# Designing a minibinder against a Maribacter STAS domain protein

An isoleucine near the N terminus sits at the heart of this site, one of a run of hydrophobic residues along a strand of the target, a STAS domain-containing protein from Maribacter. The starting binder, a 92-residue miniprotein, lays its own strand alongside this one and covers the side chains with its helices. All structures and outcomes here are computed, so whatever is said about binding rests on prediction rather than measurement.

Target sequence: MKINIIVLLIKNKPNKIMATEIKEINGMFQIVGSITSANCHAIKSHLESTLVTGKDLLLSIEKVISIDASGAFILEALYKKAGLENLVISIFGLENDDIQEVMSTTKTRYILSNDRV

Starting binder: LADLLRAIKDLFARRARRAIKEGKLDEIIGIHRDYERDMKKALRDNGVSQAMIDDVQRQFDSNEREASKVLDELEPGEELSLRVILQIDPNS

Modelled complex:
Amino acid sequence: MKINIIVLLIKNKPNKIMATEIKEINGMFQIVGSITSANCHAIKSHLESTLVTGKDLLLSIEKVISIDASGAFILEALYKKAGLENLVISIFGLENDDIQEVMSTTKTRYILSNDRV
Amino acid sequence: LADLLRAIKDLFARRARRAIKEGKLDEIIGIHRDYERDMKKALRDNGVSQAMIDDVQRQFDSNEREASKVLDELEPGEELSLRVILQIDPNS
Repeated sequence: MKINIIVLLIKNKPNKIMATEIKEINGMFQIVGSITSANCHAIKSHLESTLVTGKDLLLSIEKVISIDASGAFILEALYKKAGLENLVISIFGLENDDIQEVMSTTKTRYILSNDRV
Repeated sequence: LADLLRAIKDLFARRARRAIKEGKLDEIIGIHRDYERDMKKALRDNGVSQAMIDDVQRQFDSNEREASKVLDELEPGEELSLRVILQIDPNS
């Protein structure tokens, strides 16, 4: 007989009220904070307004501290939309351990680029 | 026996989650000690070896130490969630 007893208390950051920040640095957009069901539609709308101008999108999620399934699917939707419009999208976040599990589970990790050329 | 142990785990999970939701964080260690007591009693009453009971005791001690550390380090505005898992392999 083998018995395993697991009790884990997990601290969650309460910063869902802190605005997620979208910065543009040297021609690249960077998301800082979280991408969740609470804000993913606002993030999508902001980035889509850039795509509507017909420009390629460089996006870093390297500073994202939390993502859920809704956030992952929104990023995938942007990736697919750019491809349908013959635009290049590059989403950087392969080094970000905070997002890898969710993006692997949702099968959206394929949208993440290598660091580029 | 497995159904009994699962019922004891479910009672703990329910009580601990309620205490977290109600902000009664000072009750969590006591609730965990009740879980430990009930589990050990159930194992003894059902003829489980003392070696197994000692191993379960060590797991509860480790769990309590880690939970106490998290509670002591909790900052204002931080939220808690709880994960409770009981795995029983009667013959492997």

Each round mutates the binder and compares the variant with the parent sequence, the best design up to that point.

1. What does Arg6Tyr + Val70Phe + Gln87Val do to the starting design? It outperforms the start in silico and becomes the parent sequence. In the first helix, Tyr6 rests against target Arg116 and hydrogen-bonds to the backbone of Val117, where arginine had no steady partner. In the third helix, Phe70 adds target Ile10 to the Leu9 and Lys11 that valine touched. On the strand, Val87 gives up a side-chain hydrogen bond to target Asn4, keeps the backbone pairing and packs against Asn4, Leu58 and Val117. Binder Lys9 also gains a salt bridge to target Asp115. More buried nonpolar surface may help, but no single mutation can take the credit.

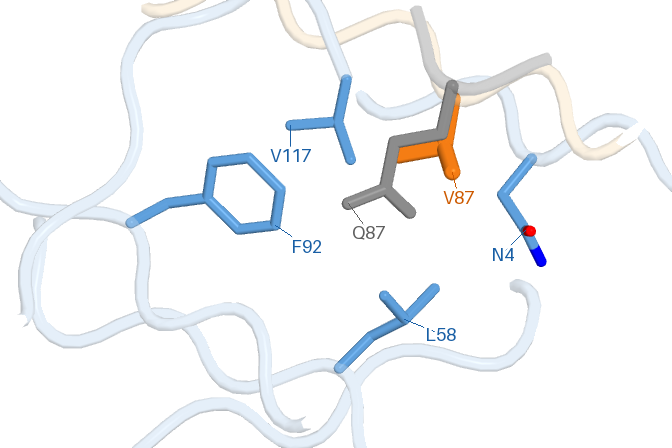
Gln87Val beside target Asn4, Leu58, Phe92 and Val117, with the old binder laid onto the new pose, the old side chain gray, the new one orange and target residues blue. Only one of the repeated predictions is pictured each time, with dashes for its possible hydrogen bonds; only those that persist from model to model count as bonds in the text.

2. How does Ser81Arg, on the binder's strand, fare? This variant outperforms the parent sequence in silico and is carried forward. Serine hydrogen-bonded to target Asn12. Arginine loses that link but keeps the backbone pairing with target Ile10, lies against its side chain and forms salt bridges with Glu62 and Glu95. A long, positive side chain appears to suit this acidic patch.

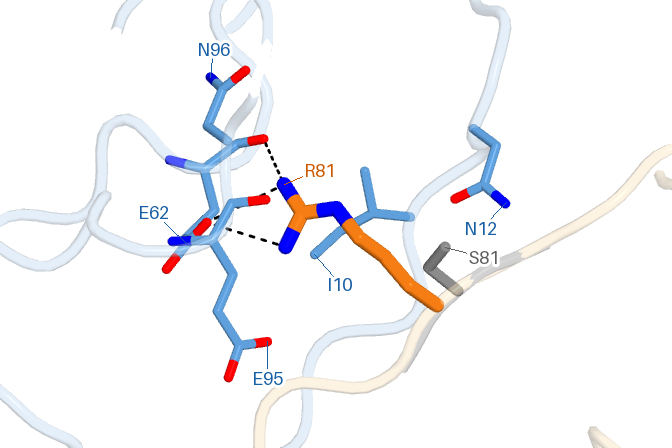
Ser81Arg among target Ile10, Asn12, Glu62, Glu95 and Asn96.

3. What follows from Tyr6Arg + Phe70Val + Arg81Gln? The variant underperforms in silico by a wide margin and is dropped. Arg6 only grazes the target's C-terminal end, and Val70 no longer reaches target Ile10. Neutral Gln81 hydrogen-bonds to target Lys63 but cannot replace the salt bridges to Glu62 and Glu95. Any of these losses could contribute.

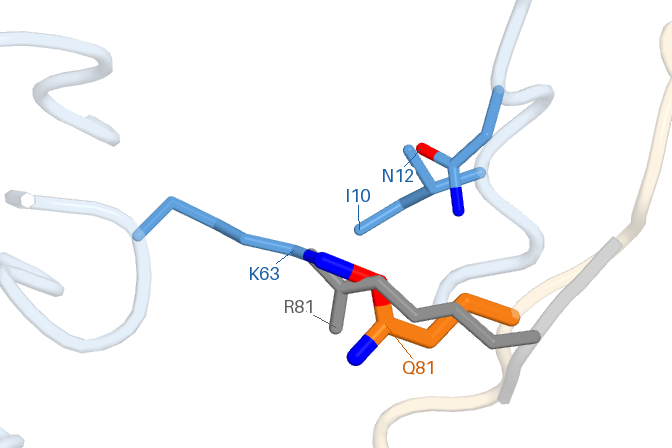
Arg81Gln near target Ile10, Asn12 and Lys63, with the old binder laid onto the new pose.

4. Does Leu11Asp + Leu43Phe + Ala67Ser, one mutation in each helix, change the prediction? It outperforms the parent sequence in silico, and all three mutations are kept. Position 11 has no steady target contact before or after, Phe43 covers target Ile3 as leucine did, and Ser67 merely brushes target Val7 and Leu9. Nearby, binder Asn63 gains packing against target Ile6 and a hydrogen bond to the backbone of Val7. The helices may sit more snugly on the target strand, though the responsible mutation is unknown.

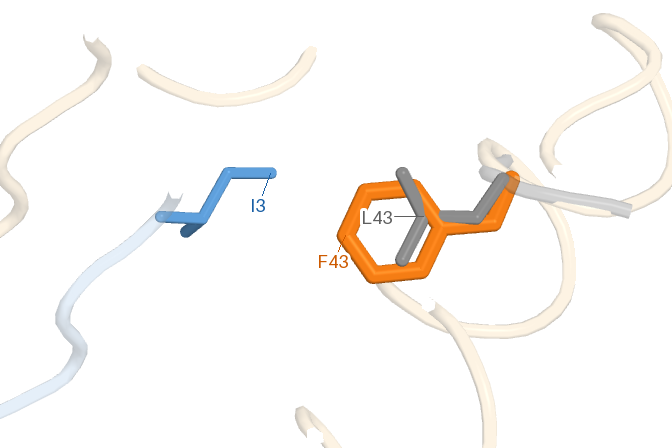
Leu43Phe next to target Ile3.

5. What happens with Glu79Leu + Leu80Met + Ile88Pro, in and just before the binder's strand? The variant badly underperforms in silico and is discarded. No reliable complex is predicted, so only the old contacts offer clues. Glu79 paired with the backbone of target Asn12, Leu80 leaned on target Leu9, and Ile88 hardly met the target. Proline lacks a backbone NH and fits strands poorly, making it a plausible but untested culprit.

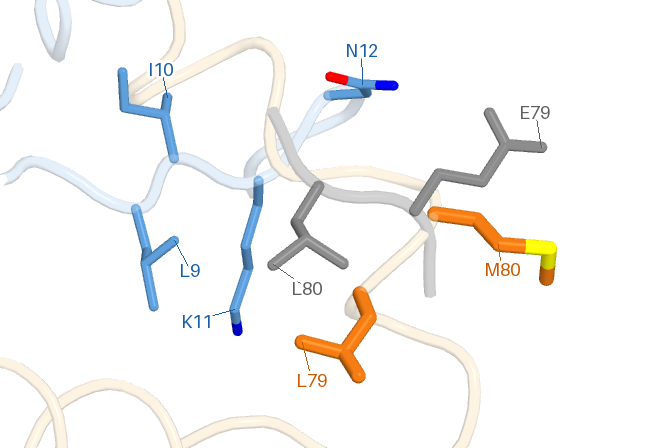
Glu79Leu + Leu80Met near target Leu9, Ile10, Lys11 and Asn12, with the variant laid onto the earlier design's pose.

6. What is the effect of Lys9Thr in the first helix? In silico it underperforms severely, so lysine stays. Lys9 formed a salt bridge with target Asp115, whereas the short, neutral threonine packs against Val117 instead. Binder Val56 and Val87 also lose contact with target Ile5 and Val117, respectively. The charge pair probably helps hold this helix against the target's C-terminal end.

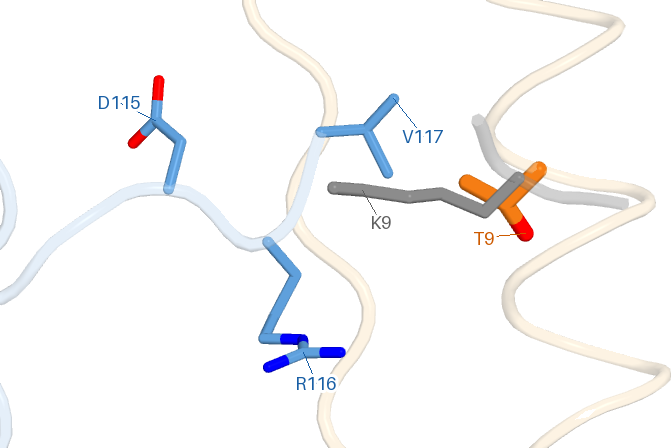
Lys9Thr beside target Asp115, Arg116 and Val117.

7. How does the third helix take Met52Asp? The mutation underperforms the parent sequence in silico and is not kept. Methionine nestled against target Met1 and Ile3, while aspartate only just reaches Met1. A short, charged side chain is likely a poor match for these greasy neighbours.

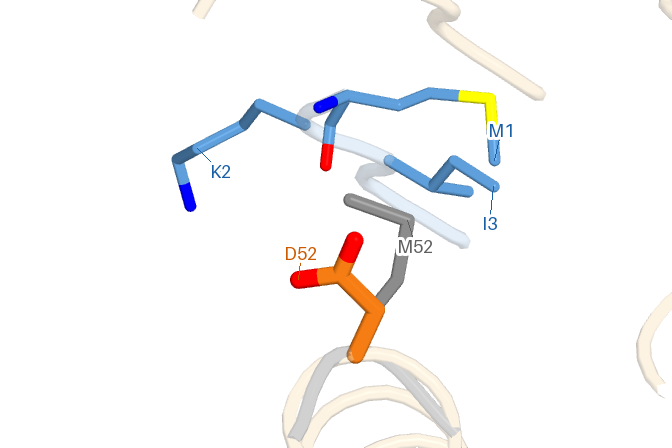
Met52Asp near target Met1, Lys2 and Ile3.

8. What about Ser62Glu, farther along that helix? It performs on a par with the parent sequence in silico, and serine is retained. Serine's hydrogen bond to target Asn26 gives way to glutamate packing against Ile25 and Asn26. Either the two interactions are comparable or this position contributes little.

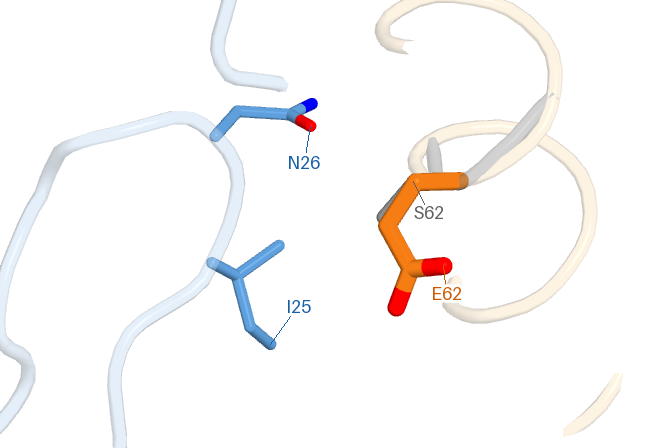
Ser62Glu beside target Ile25 and Asn26.

9. Where does Arg81Met + Val84Leu + Ile88Tyr, all on the strand, leave the design? It underperforms heavily in silico and is set aside. The prediction yields no trustworthy placement of the binder. Methionine has length but no charge, so it could not maintain Arg81's salt bridge to target Glu62. Val84 and Ile88 had only glancing target contacts, but enlarging them may also disturb the strand.

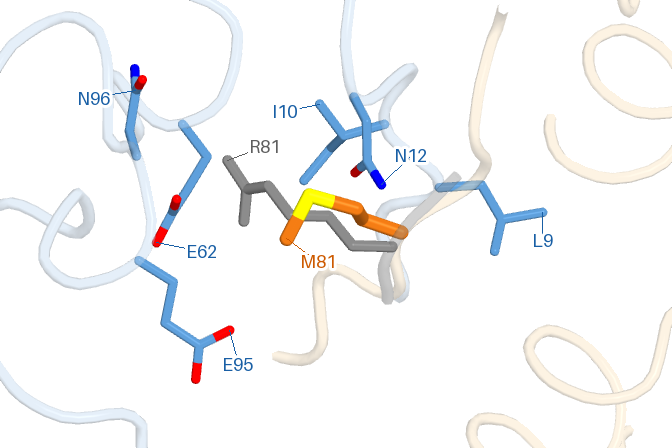
Arg81Met near target Ile10, Glu62 and Glu95, with the variant laid onto the earlier design's pose.

10. What comes of Ile20Met + Glu78Trp + Glu79Gln, in the first helix and the loop before the strand? The parent sequence stays, as this variant underperforms it greatly in silico. Met20 packs more closely on target Leu9 than isoleucine did. Trp78 lies against target Lys11 and Lys13 but forfeits glutamate's salt bridge to Lys11, and Gln79 keeps only the backbone link to target Asn12. Binder Leu74 and Leu80 lose packing too. Removing acidic groups beside the target's lysines may cost more than the added bulk returns.

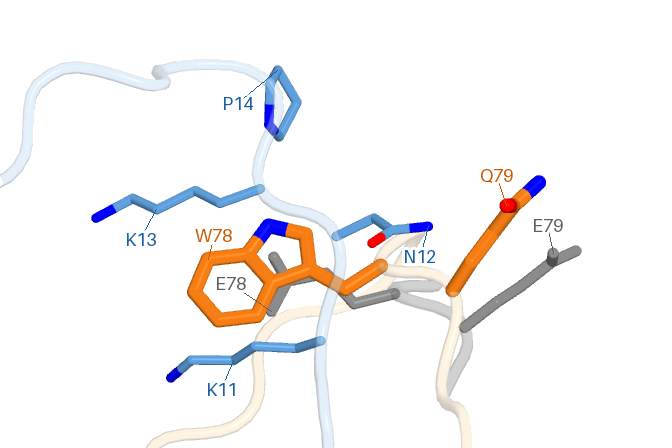
Glu78Trp + Glu79Gln beside target Lys11, Asn12, Lys13 and Pro14.

11. How does Ile85Trp, in the middle of the strand, compare? It underperforms in silico, and isoleucine remains. Tryptophan preserves the backbone pairing with target Ile6 and the packing on Ile6, Met28 and Phe92, and adds Leu8. However, binder Lys9 loses its salt bridge to target Asp115, and binder Arg81 loses some of its hold on Glu62 and Glu95. The large ring may nudge neighbouring interactions out of place.

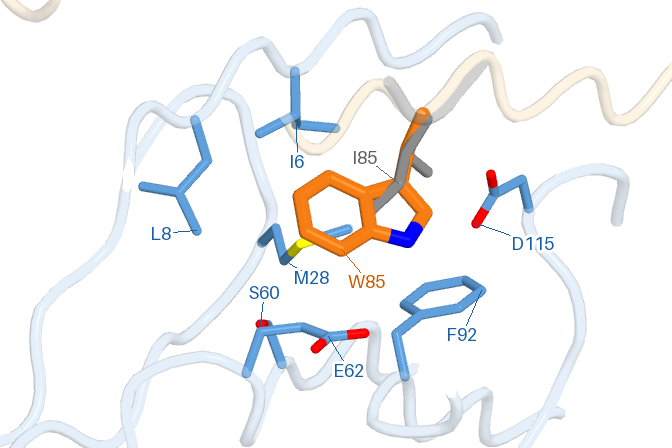
Ile85Trp among target Ile6, Leu8, Met28, Phe92 and Asp115.

12. What does Asp10Asn do in the first helix? It outperforms the parent sequence in silico and takes its place. Neither side chain makes steady contact with the target, so direct contacts do not explain the gain. Elsewhere, binder Asp3 forms a salt bridge with target Arg116, and binder Ile85 and Leu86 engage target Asp115. Removing a negative charge may ease the approach to that aspartate.

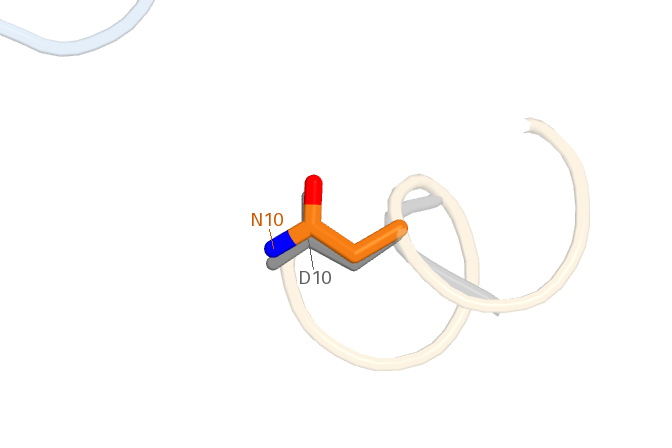
Asp10Asn, with no target residue close enough to be drawn.

13. How does Gln59Glu + Arg81Lys + Leu82Ala turn out? A large drop follows: it underperforms in silico and is rejected. No dependable binding pose emerges. Gln59, in the third helix, hydrogen-bonded to the backbone of target Ile3 and Ile5, and glutamate lacks its amide donor. Lysine keeps Arg81's charge with fewer ways to hydrogen-bond, and alanine removes most of the side chain that covered target Leu9. These effects cannot be separated.

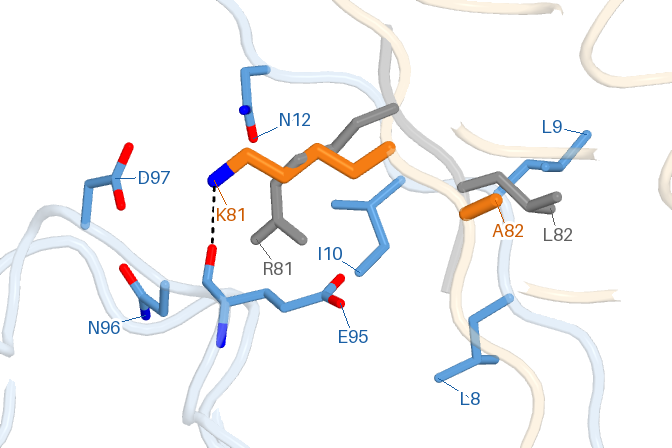
Arg81Lys + Leu82Ala near target Leu8, Leu9, Ile10 and Glu95.

14. What is the result of Arg17Leu in the first helix? Leucine underperforms arginine in silico by a long way, so the parent sequence is unchanged. Arg17 formed a salt bridge with target Glu95, and the variant cannot be placed on the target with confidence. That charge pair may be an important anchor, although an effect on the binder's own fold is also possible.

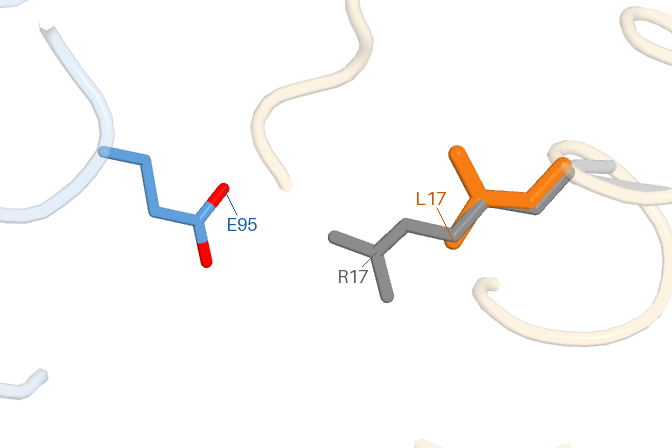
Arg17Leu near target Glu95, with the variant laid onto the earlier design's pose.

15. What does Phe43Tyr bring to the second helix? It underperforms sharply in silico, and phenylalanine is kept. Both rings pack against target Ile3, and the only contact lost is binder Ser62's hydrogen bond to target Asn26, which hardly explains such a fall. The added hydroxyl may be poorly accommodated in nonpolar surroundings.

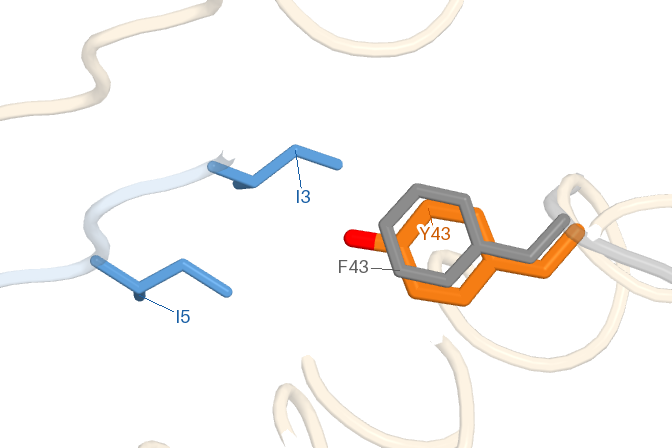
Phe43Tyr beside target Ile3 and Ile5.

16. How does the design respond to Tyr6Phe + Arg83Tyr + Leu86Thr? The combination drastically underperforms in silico and goes no further. It gives no convincing model of the complex. Tyr6 had packed against target Arg116, and Leu86's backbone had hydrogen-bonded to target Asp115. Arg83, on the strand, lay across target Leu8 and Glu95 and formed a salt bridge with Glu62. Losing that charge is a reasonable suspect, but it is not tested alone.

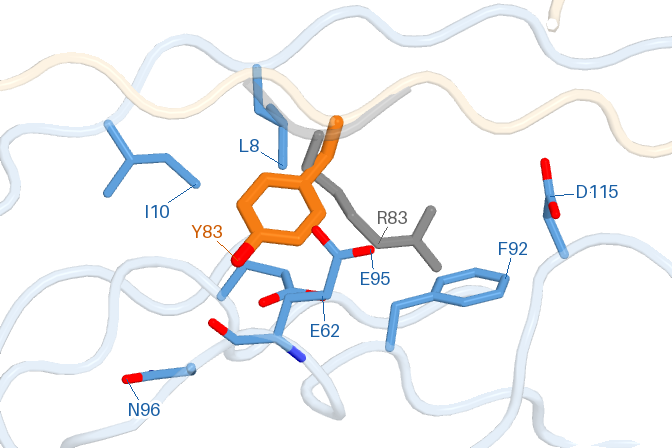
Arg83Tyr near target Leu8, Glu62 and Glu95, with the variant laid onto the earlier design's pose.

17. What changes with Tyr6Gln in the first helix? Glutamine underperforms tyrosine in silico and is not adopted. The aromatic ring lay against target Arg116, whereas glutamine touches Val117 instead, and binder Val56 shifts from target Ile5 to Ile3. A flat ring may be the better partner for the arginine side chain.

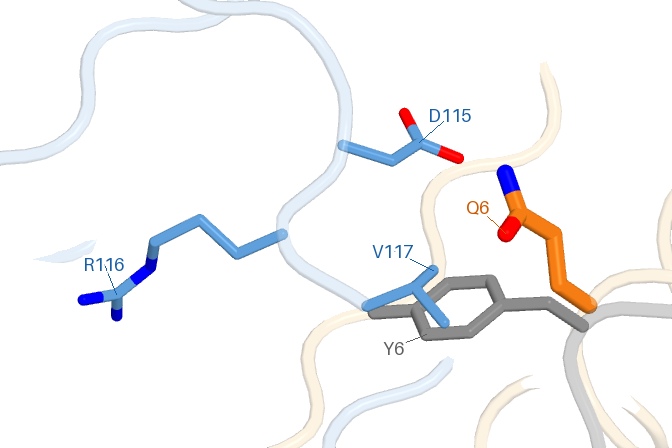
Tyr6Gln beside target Asp115, Arg116 and Val117.

The best design overall comes from round 12. It carries Arg6Tyr + Asp10Asn + Leu11Asp + Leu43Phe + Ala67Ser + Val70Phe + Ser81Arg + Gln87Val, far outperforms the start in silico and has a confidently predicted interface.

Final binder: LADLLYAIKNDFARRARRAIKEGKLDEIIGIHRDYERDMKKAFRDNGVSQAMIDDVQRQFDSNERESSKFLDELEPGEELRLRVILVIDPNS

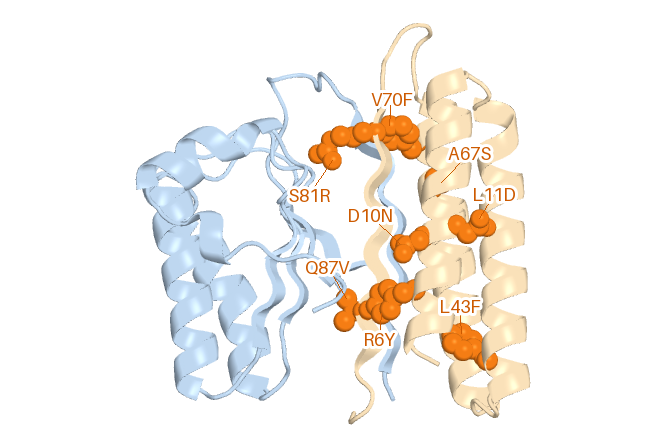
The whole final complex, with the target pale blue, the binder pale orange and the side chains that differ from the start as orange spheres.

What does this target want from a binder? The predictions favor a strand, around binder positions 79 to 89, that pairs with the target backbone from Lys2 to Asn12. They favor nonpolar cover for target Met1, Ile3, Ile5, Val7 and Leu9, here from binder Met52, Phe43, Val56, Phe60, Phe12, Phe70 and Leu82. Binder Gln59 and Asn63 add amide hydrogen bonds to the target backbone, while Ile85 and Val87 fit against the hydrophobic surface around target Phe92.

Around this core, the predictions favor complementary charges: binder Arg17, Arg81 and Arg83 toward target Glu62 and Glu95, and binder Lys9 toward target Asp115. Single mutations support this at positions 9, 17 and 81. They also favor tyrosine at position 6, against target Arg116, and neutral asparagine at 10, while 62 accepts serine or glutamate.

The predictions argue against removing those positive charges, placing aspartate at 52, adding a hydroxyl to Phe43 or enlarging Ile85 to tryptophan. Proline in the strand and loss of the acidic Glu78 beside target Lys11 also look unfavorable, though both are seen only alongside other mutations.